# Designing a minibinder against methionine–tRNA ligase

The target is the tRNA-binding domain of methionine–tRNA ligase from Helicobacter pylori.

Target sequence: DFKKVEIKVGLIKEAQRIEKSNKLLRLKVDLGENRLRQIISGIALDYEPESLVGQMVCVVANLKPAKLMGEMSEGMILAVRDNDNLALISPTREKIAGSLIS

Starting binder: MEFEGENFIITFEPDEDDPGVRQAEAVFLKDPSLKLVFVTPYDEDQIELAIEIAEAMYRFFFER

Predicted structure:
Amino acid sequence: DFKKVEIKVGLIKEAQRIEKSNKLLRLKVDLGENRLRQIISGIALDYEPESLVGQMVCVVANLKPAKLMGEMSEGMILAVRDNDNLALISPTREKIAGSLIS
Amino acid sequence: MEFEGENFIITFEPDEDDPGVRQAEAVFLKDPSLKLVFVTPYDEDQIELAIEIAEAMYRFFFER
């Protein structure tokens, strides 16, 4: 009876750099929960925060909250890398925030 | 650090700014050019969690 990870579509509503981190961003993500989740993601070298607002992403949503760079994170954003190029995994058509992918 | 499974290999590297953060990368053996990346806290459950994430994405990428 092992619990599987749940991967859901999220909509990024806010993104900010974290002081003293080159790689981590603070994101506020809508997963259809009537609140925004704060999620820390390692995509700062590949994305400017301003470009992320409105982006749909894949989020591992059923994790215990954890601190990353002293900031609480309530999920993991998934990306793919090809050599030095990183891209967020995103649906190619609009989906409702909170839609289950896994 | 490295986990070697049937369908993928996961590596973990410490984040240069926060030693409690790991940069995780899963390389899928069916298509090694496809590398799944995410950040995770370092704790005793991190390998099991990363395996479950990689397995879910393996099904999503290769078994649909």

Every structure and binding effect described here is predicted by computation, not measured.

## The strands and the helix

The first design makes the substitution Gln23Phe in the binder's third strand, where glutamine only grazes target Lys23 and Leu24. Predicted binding versus the starting binder: better. The ring rests against target Lys23 and Gly42, probably covering that surface better than a polar amide can, although binder Asp17 loses touch with target Ser21 and Asn22. This becomes the working design.

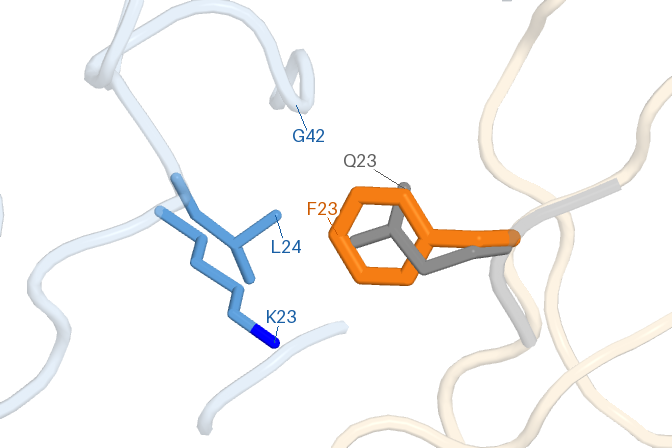
Gln23Phe beside target Lys23, Leu24 and Gly42, with the old side chain gray, the new one orange and target residues blue. Here and below, any dashes link polar atoms that lie close in one sampled model; some don't hold up in repeat predictions, and the text doesn't count them.

Thr40Tyr replaces a fourth-strand threonine lying against target Met76. Modelled in the complex, this variant seems a much weaker binder. Tyrosine still meets Met76, and binder Asp15 gains a salt bridge to target Lys23, but side-chain contacts with target Met69 and Ala79 are lost. The ring may be too bulky to let the strand settle, and Thr40 stays.

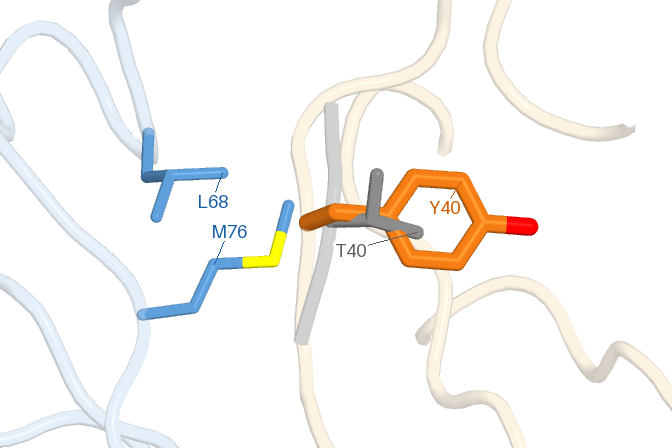
Thr40Tyr with target Leu68 and Met76.

Ile53Val trims a helix residue that touches target Val60 and Met76. Against the working design, it likely ties on binding. Valine reaches both partners, suggesting that the extra carbon is dispensable. Ile53 is retained.

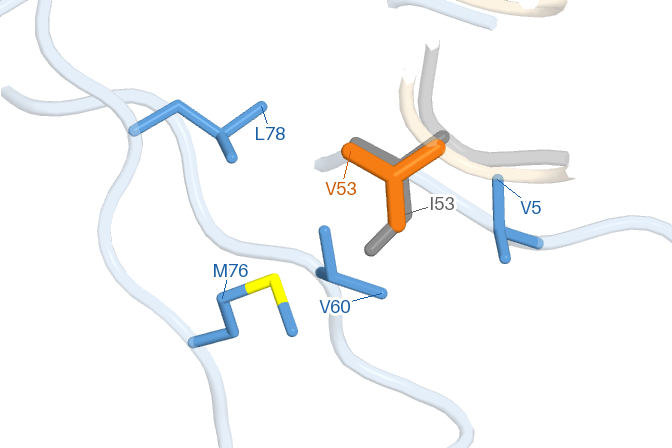
Ile53Val among target Val5, Val60, Met76 and Leu78.

## Around target Arg81 and Ile7

Lys35Pro alters a loop residue that leans on target Arg81 and shares a backbone hydrogen bond with it. The change increases predicted affinity and joins the working design. Proline keeps both interactions, while binder Glu16 and Asp17 gain hydrogen bonds to target Asn22. It may help by stiffening the loop, by removing a positive charge beside Arg81, or both.

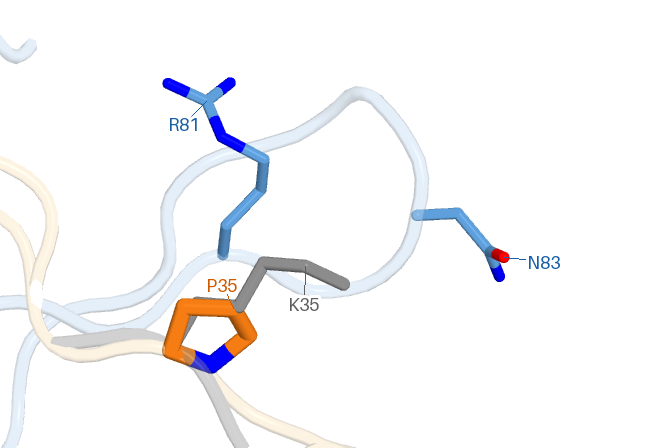
Lys35Pro beside target Arg81 and Asn83.

Pro35Arg replaces that new proline against target Arg81. It yields a binder expected to grip less firmly, so Pro35 stays. The backbone bond survives, but like charges now sit together and the bonds to target Asn22 disappear. Arginine and lysine both trail proline, consistent with a cost for positive charge or flexibility here.

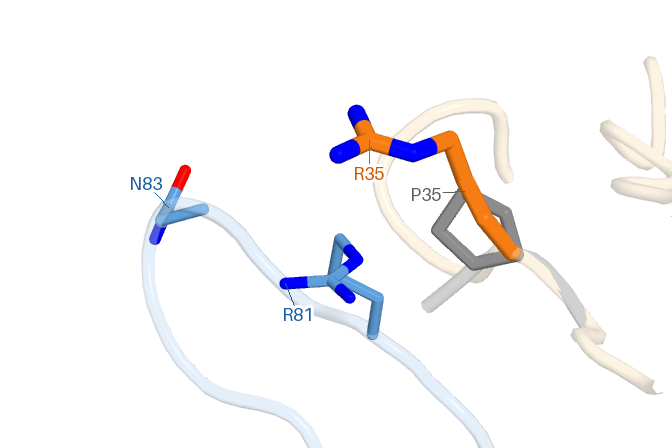
Pro35Arg beside target Arg81 and Asn83.

Ala56Lys lengthens a helix residue that just brushes target Val5 and Ile7. Once it is made, the binder is predicted to hold more loosely than the working design. Lysine makes fuller contact with both, but placing a charge against this hydrophobic patch probably costs more than the contact returns. Ala56 remains.

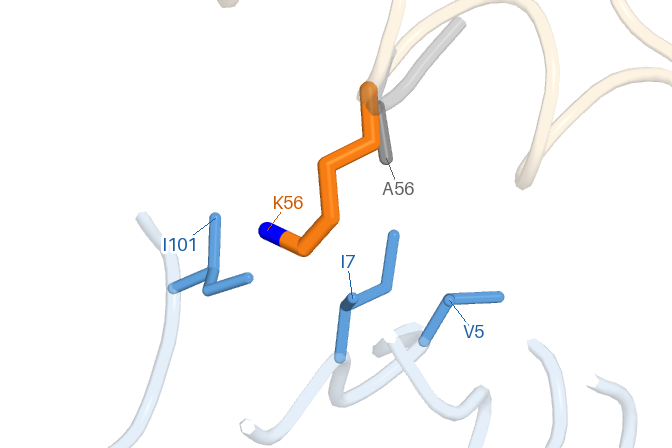
Ala56Lys with target Val5, Ile7 and Ile101.

Ser33Arg changes a loop serine in glancing contact with target Arg81. Computed binding versus the working design: equivalent. Arginine is just as peripheral and presumably points into solvent. The substitution is not kept.

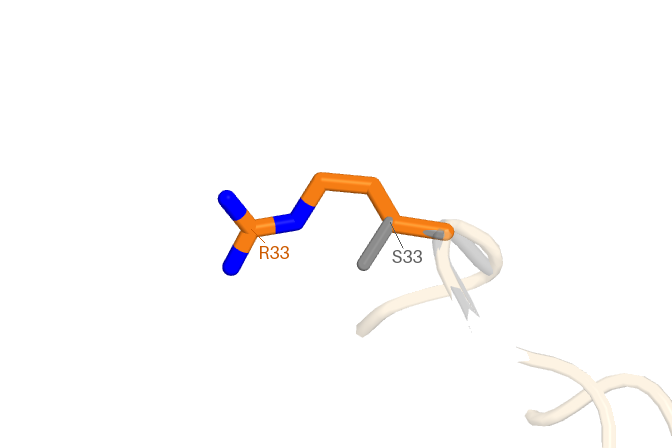
Ser33Arg, with no target residue near enough to be drawn.

## The sheet and the acidic loop

Phe38Met removes a fourth-strand ring seated on target Met76 and Leu78. In the modelled complex, the variant appears to bind far more weakly. Methionine keeps Met76 but loses Leu78, and contacts with target Leu24 and Ser41 lapse elsewhere. The broad ring seems to span this hydrophobic surface as a slender chain cannot, and Phe38 stays.

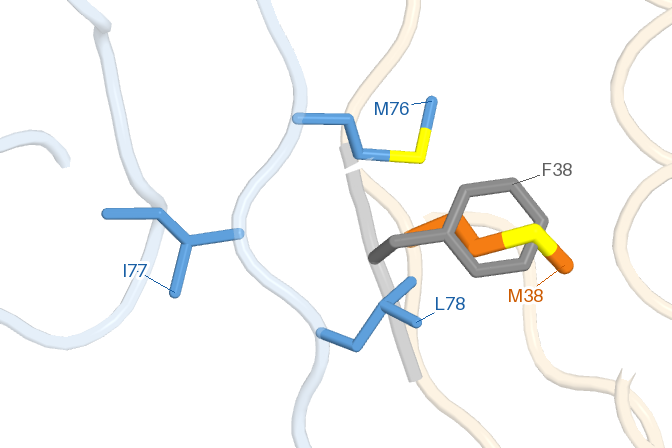
Phe38Met against target Met76, Ile77 and Leu78.

Glu25Gln neutralizes a third-strand residue that forms a salt bridge with target Arg81. Predicted binding is about level with the working design, which keeps Glu25. Glutamine hydrogen-bonds to Arg81, so a neutral polar partner apparently suffices.

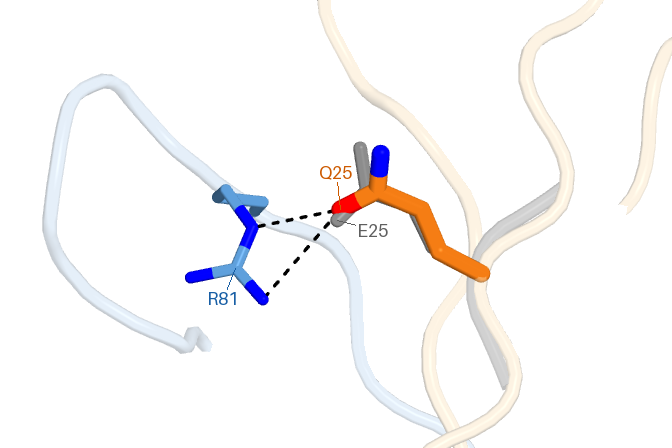
Glu25Gln with target Arg81.

Asp17Asn changes a loop aspartate that touches target Ser21 and Met69 and hydrogen-bonds to the backbone of target Asn22. The substitution sharply decreases computed affinity and is dropped. Asparagine keeps only Met69, and binder Glu16 also loses its bond to Asn22. A charged carboxylate probably anchors this loop better than an amide of similar shape.

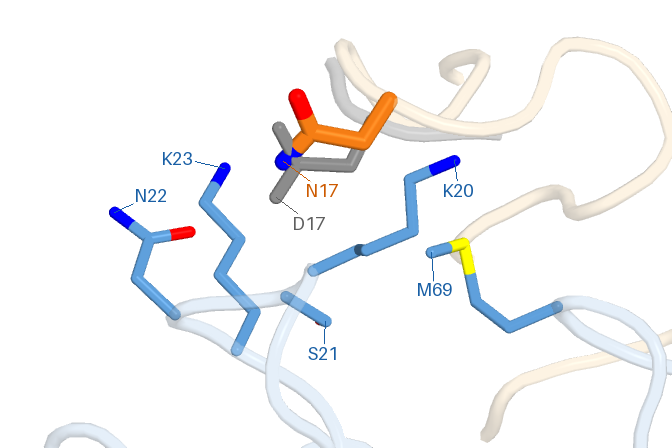
Asp17Asn near target Lys20, Ser21, Asn22, Lys23 and Met69.

Val37Tyr enlarges a fourth-strand residue that touches target Leu86 and pairs its backbone with target Ala79. The resulting binder is predicted to grip less firmly. Tyrosine preserves those interactions, adds contact with target Gly42 and Ala79, and hydrogen-bonds to the Gly42 backbone. However, the binder's acidic loop releases target Ser21 and Asn22, which may outweigh the local gains. Val37 is kept.

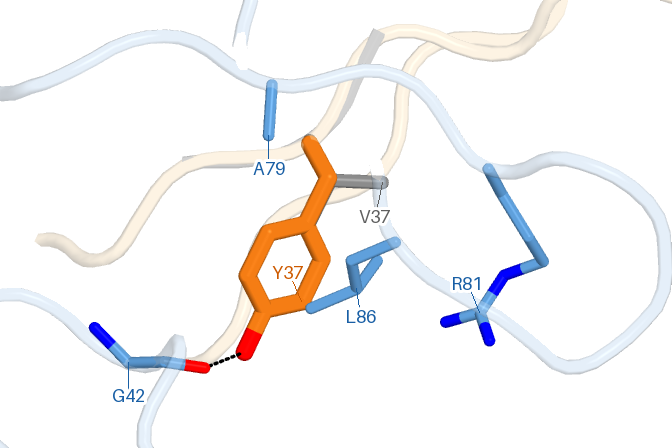
Val37Tyr among target Gly42, Ala79, Arg81 and Leu86.

Val21Ile adds a carbon to a third-strand residue nestled against target Leu24 and Leu68. With this change, the binder is expected to hold much more loosely. Isoleucine retains both neighbors, but binder Glu16 loses target Asn22 and binder Asp17 loses target Ser21. The site may be so snug that extra bulk displaces the adjoining loop. Val21 remains.

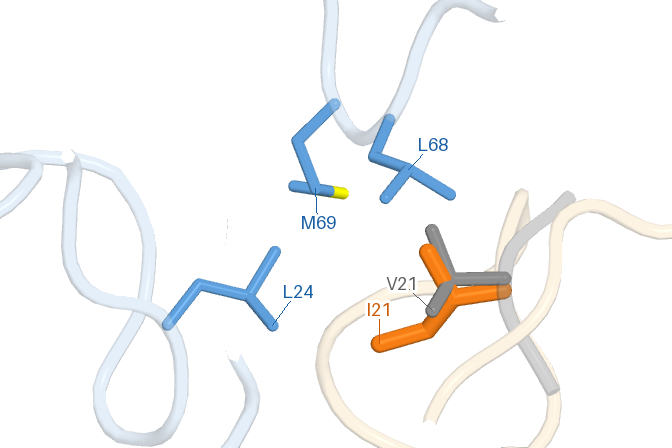
Val21Ile with target Leu24, Leu68 and Met69.

Glu16Ser shortens a loop residue that hydrogen-bonds to target Asn22. Predicted binding versus the working design: worse. Serine merely skims target Lys23 and is probably too short to reach Asn22, so Glu16 stays.

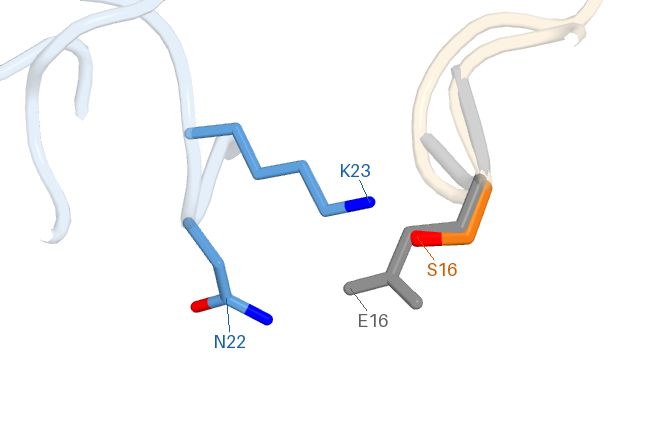
Glu16Ser near target Asn22 and Lys23.

Phe23Tyr adds a hydroxyl to the ring covering target Lys23, Leu24 and Gly42. Modelled with the target, this variant looks like a weaker binder and is set aside. Tyrosine keeps Lys23 and Gly42 but loses Leu24, while loop contacts with target Ser21 and Asn22 fall away. Accommodating the hydroxyl may shift the ring.

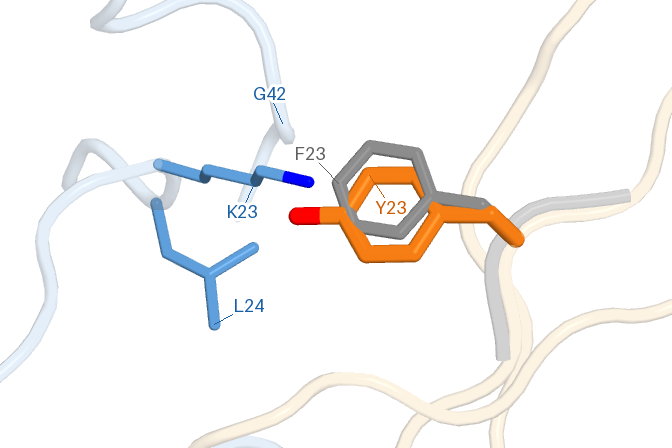
Phe23Tyr beside target Lys23, Leu24 and Gly42.

## Acidic side chains around the interface

Glu48Met replaces a helix glutamate with no lasting target contact. Against the working design, it likely loses on binding, and Glu48 is retained. Methionine finds no steady partner either, so the contacts do not explain the result.

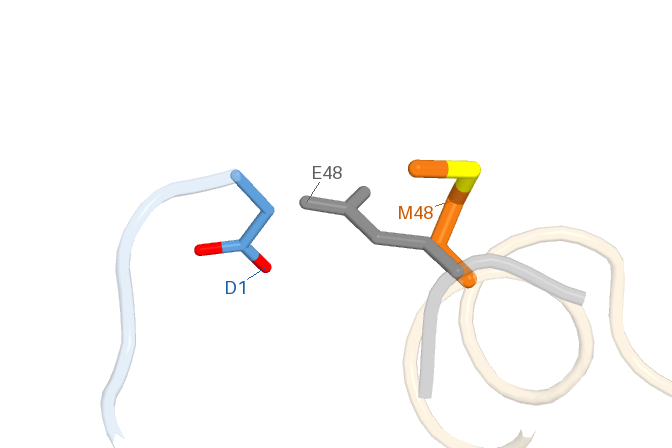
Glu48Met with target Asp1.

Asp17Leu returns to the aspartate that meets target Ser21, Met69 and the Asn22 backbone. The change lowers predicted affinity and is not kept. Leucine touches only Met69, and binder Glu16 again loses its hydrogen bond. As with asparagine, the missing carboxylate is the likely cause, though the contacts do not show why leucine costs less.

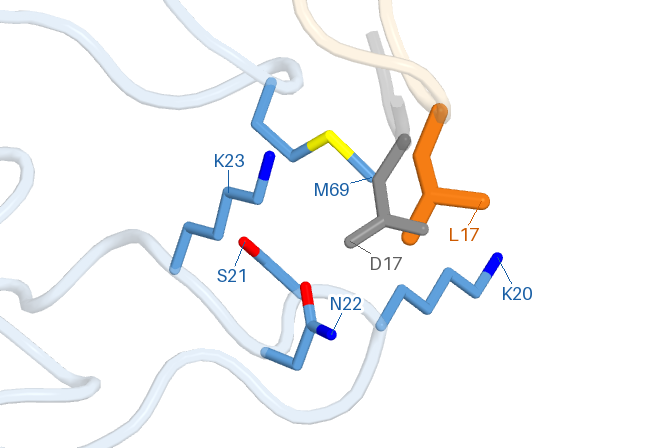
Asp17Leu near target Lys20, Ser21, Asn22, Lys23 and Met69.

Glu25Lys reverses the charge on the binder's side of the salt bridge with target Arg81. It yields a binder computed to grip far less firmly, so Glu25 stays. Lysine has no stable target contact, and the loop's bonds to target Asn22 vanish. Since neutral glutamine is tolerated, the likely problem is exchanging a hydrogen-bond acceptor for a charge that Arg81 repels.

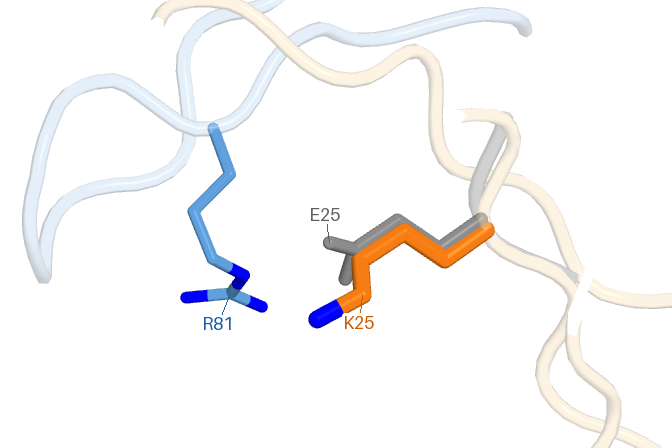
Glu25Lys with target Arg81.

## The whole interface

The best design carries Gln23Phe and Lys35Pro. It is predicted to bind far better than the starting binder, and its interface is modelled with confidence.

Final binder: MEFEGENFIITFEPDEDDPGVRFAEAVFLKDPSLPLVFVTPYDEDQIELAIEIAEAMYRFFFER

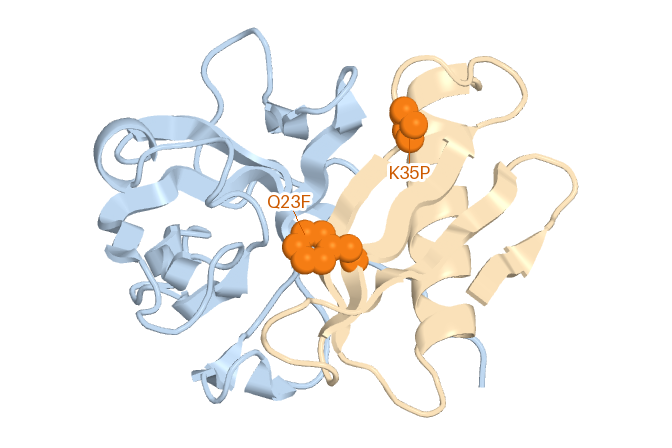
The final complex, with the target pale blue, the binder pale orange and the Gln23Phe and Lys35Pro side chains as orange spheres.

The predictions favor a binder whose backbone pairs with target Ala79 and Arg81 through positions 37 and 35, with valine at the first and proline at the second. Around that pairing they favor closely fitted hydrophobic side chains: binder Phe38 across target Met76 and Leu78, binder Phe23 over target Lys23, Leu24 and Gly42, and binder Val21 against target Leu24 and Leu68. The binder's helix adds nonpolar contact through Leu49, Met57, Phe60 and position 53, where isoleucine or valine serves.

Among polar contacts, they favor binder Glu16 and Asp17 holding target Asn22, and glutamate or glutamine at binder position 25 facing target Arg81. They disfavor positive charge at binder positions 25, 35 and 56, extra bulk at 21, 37 and 40, a ring hydroxyl at 23, and methionine at 38 or 48. Many designs with weaker predicted binding loosen the acidic loop even when the substitution lies elsewhere, so any new local contact is best weighed against what it disturbs across the interface.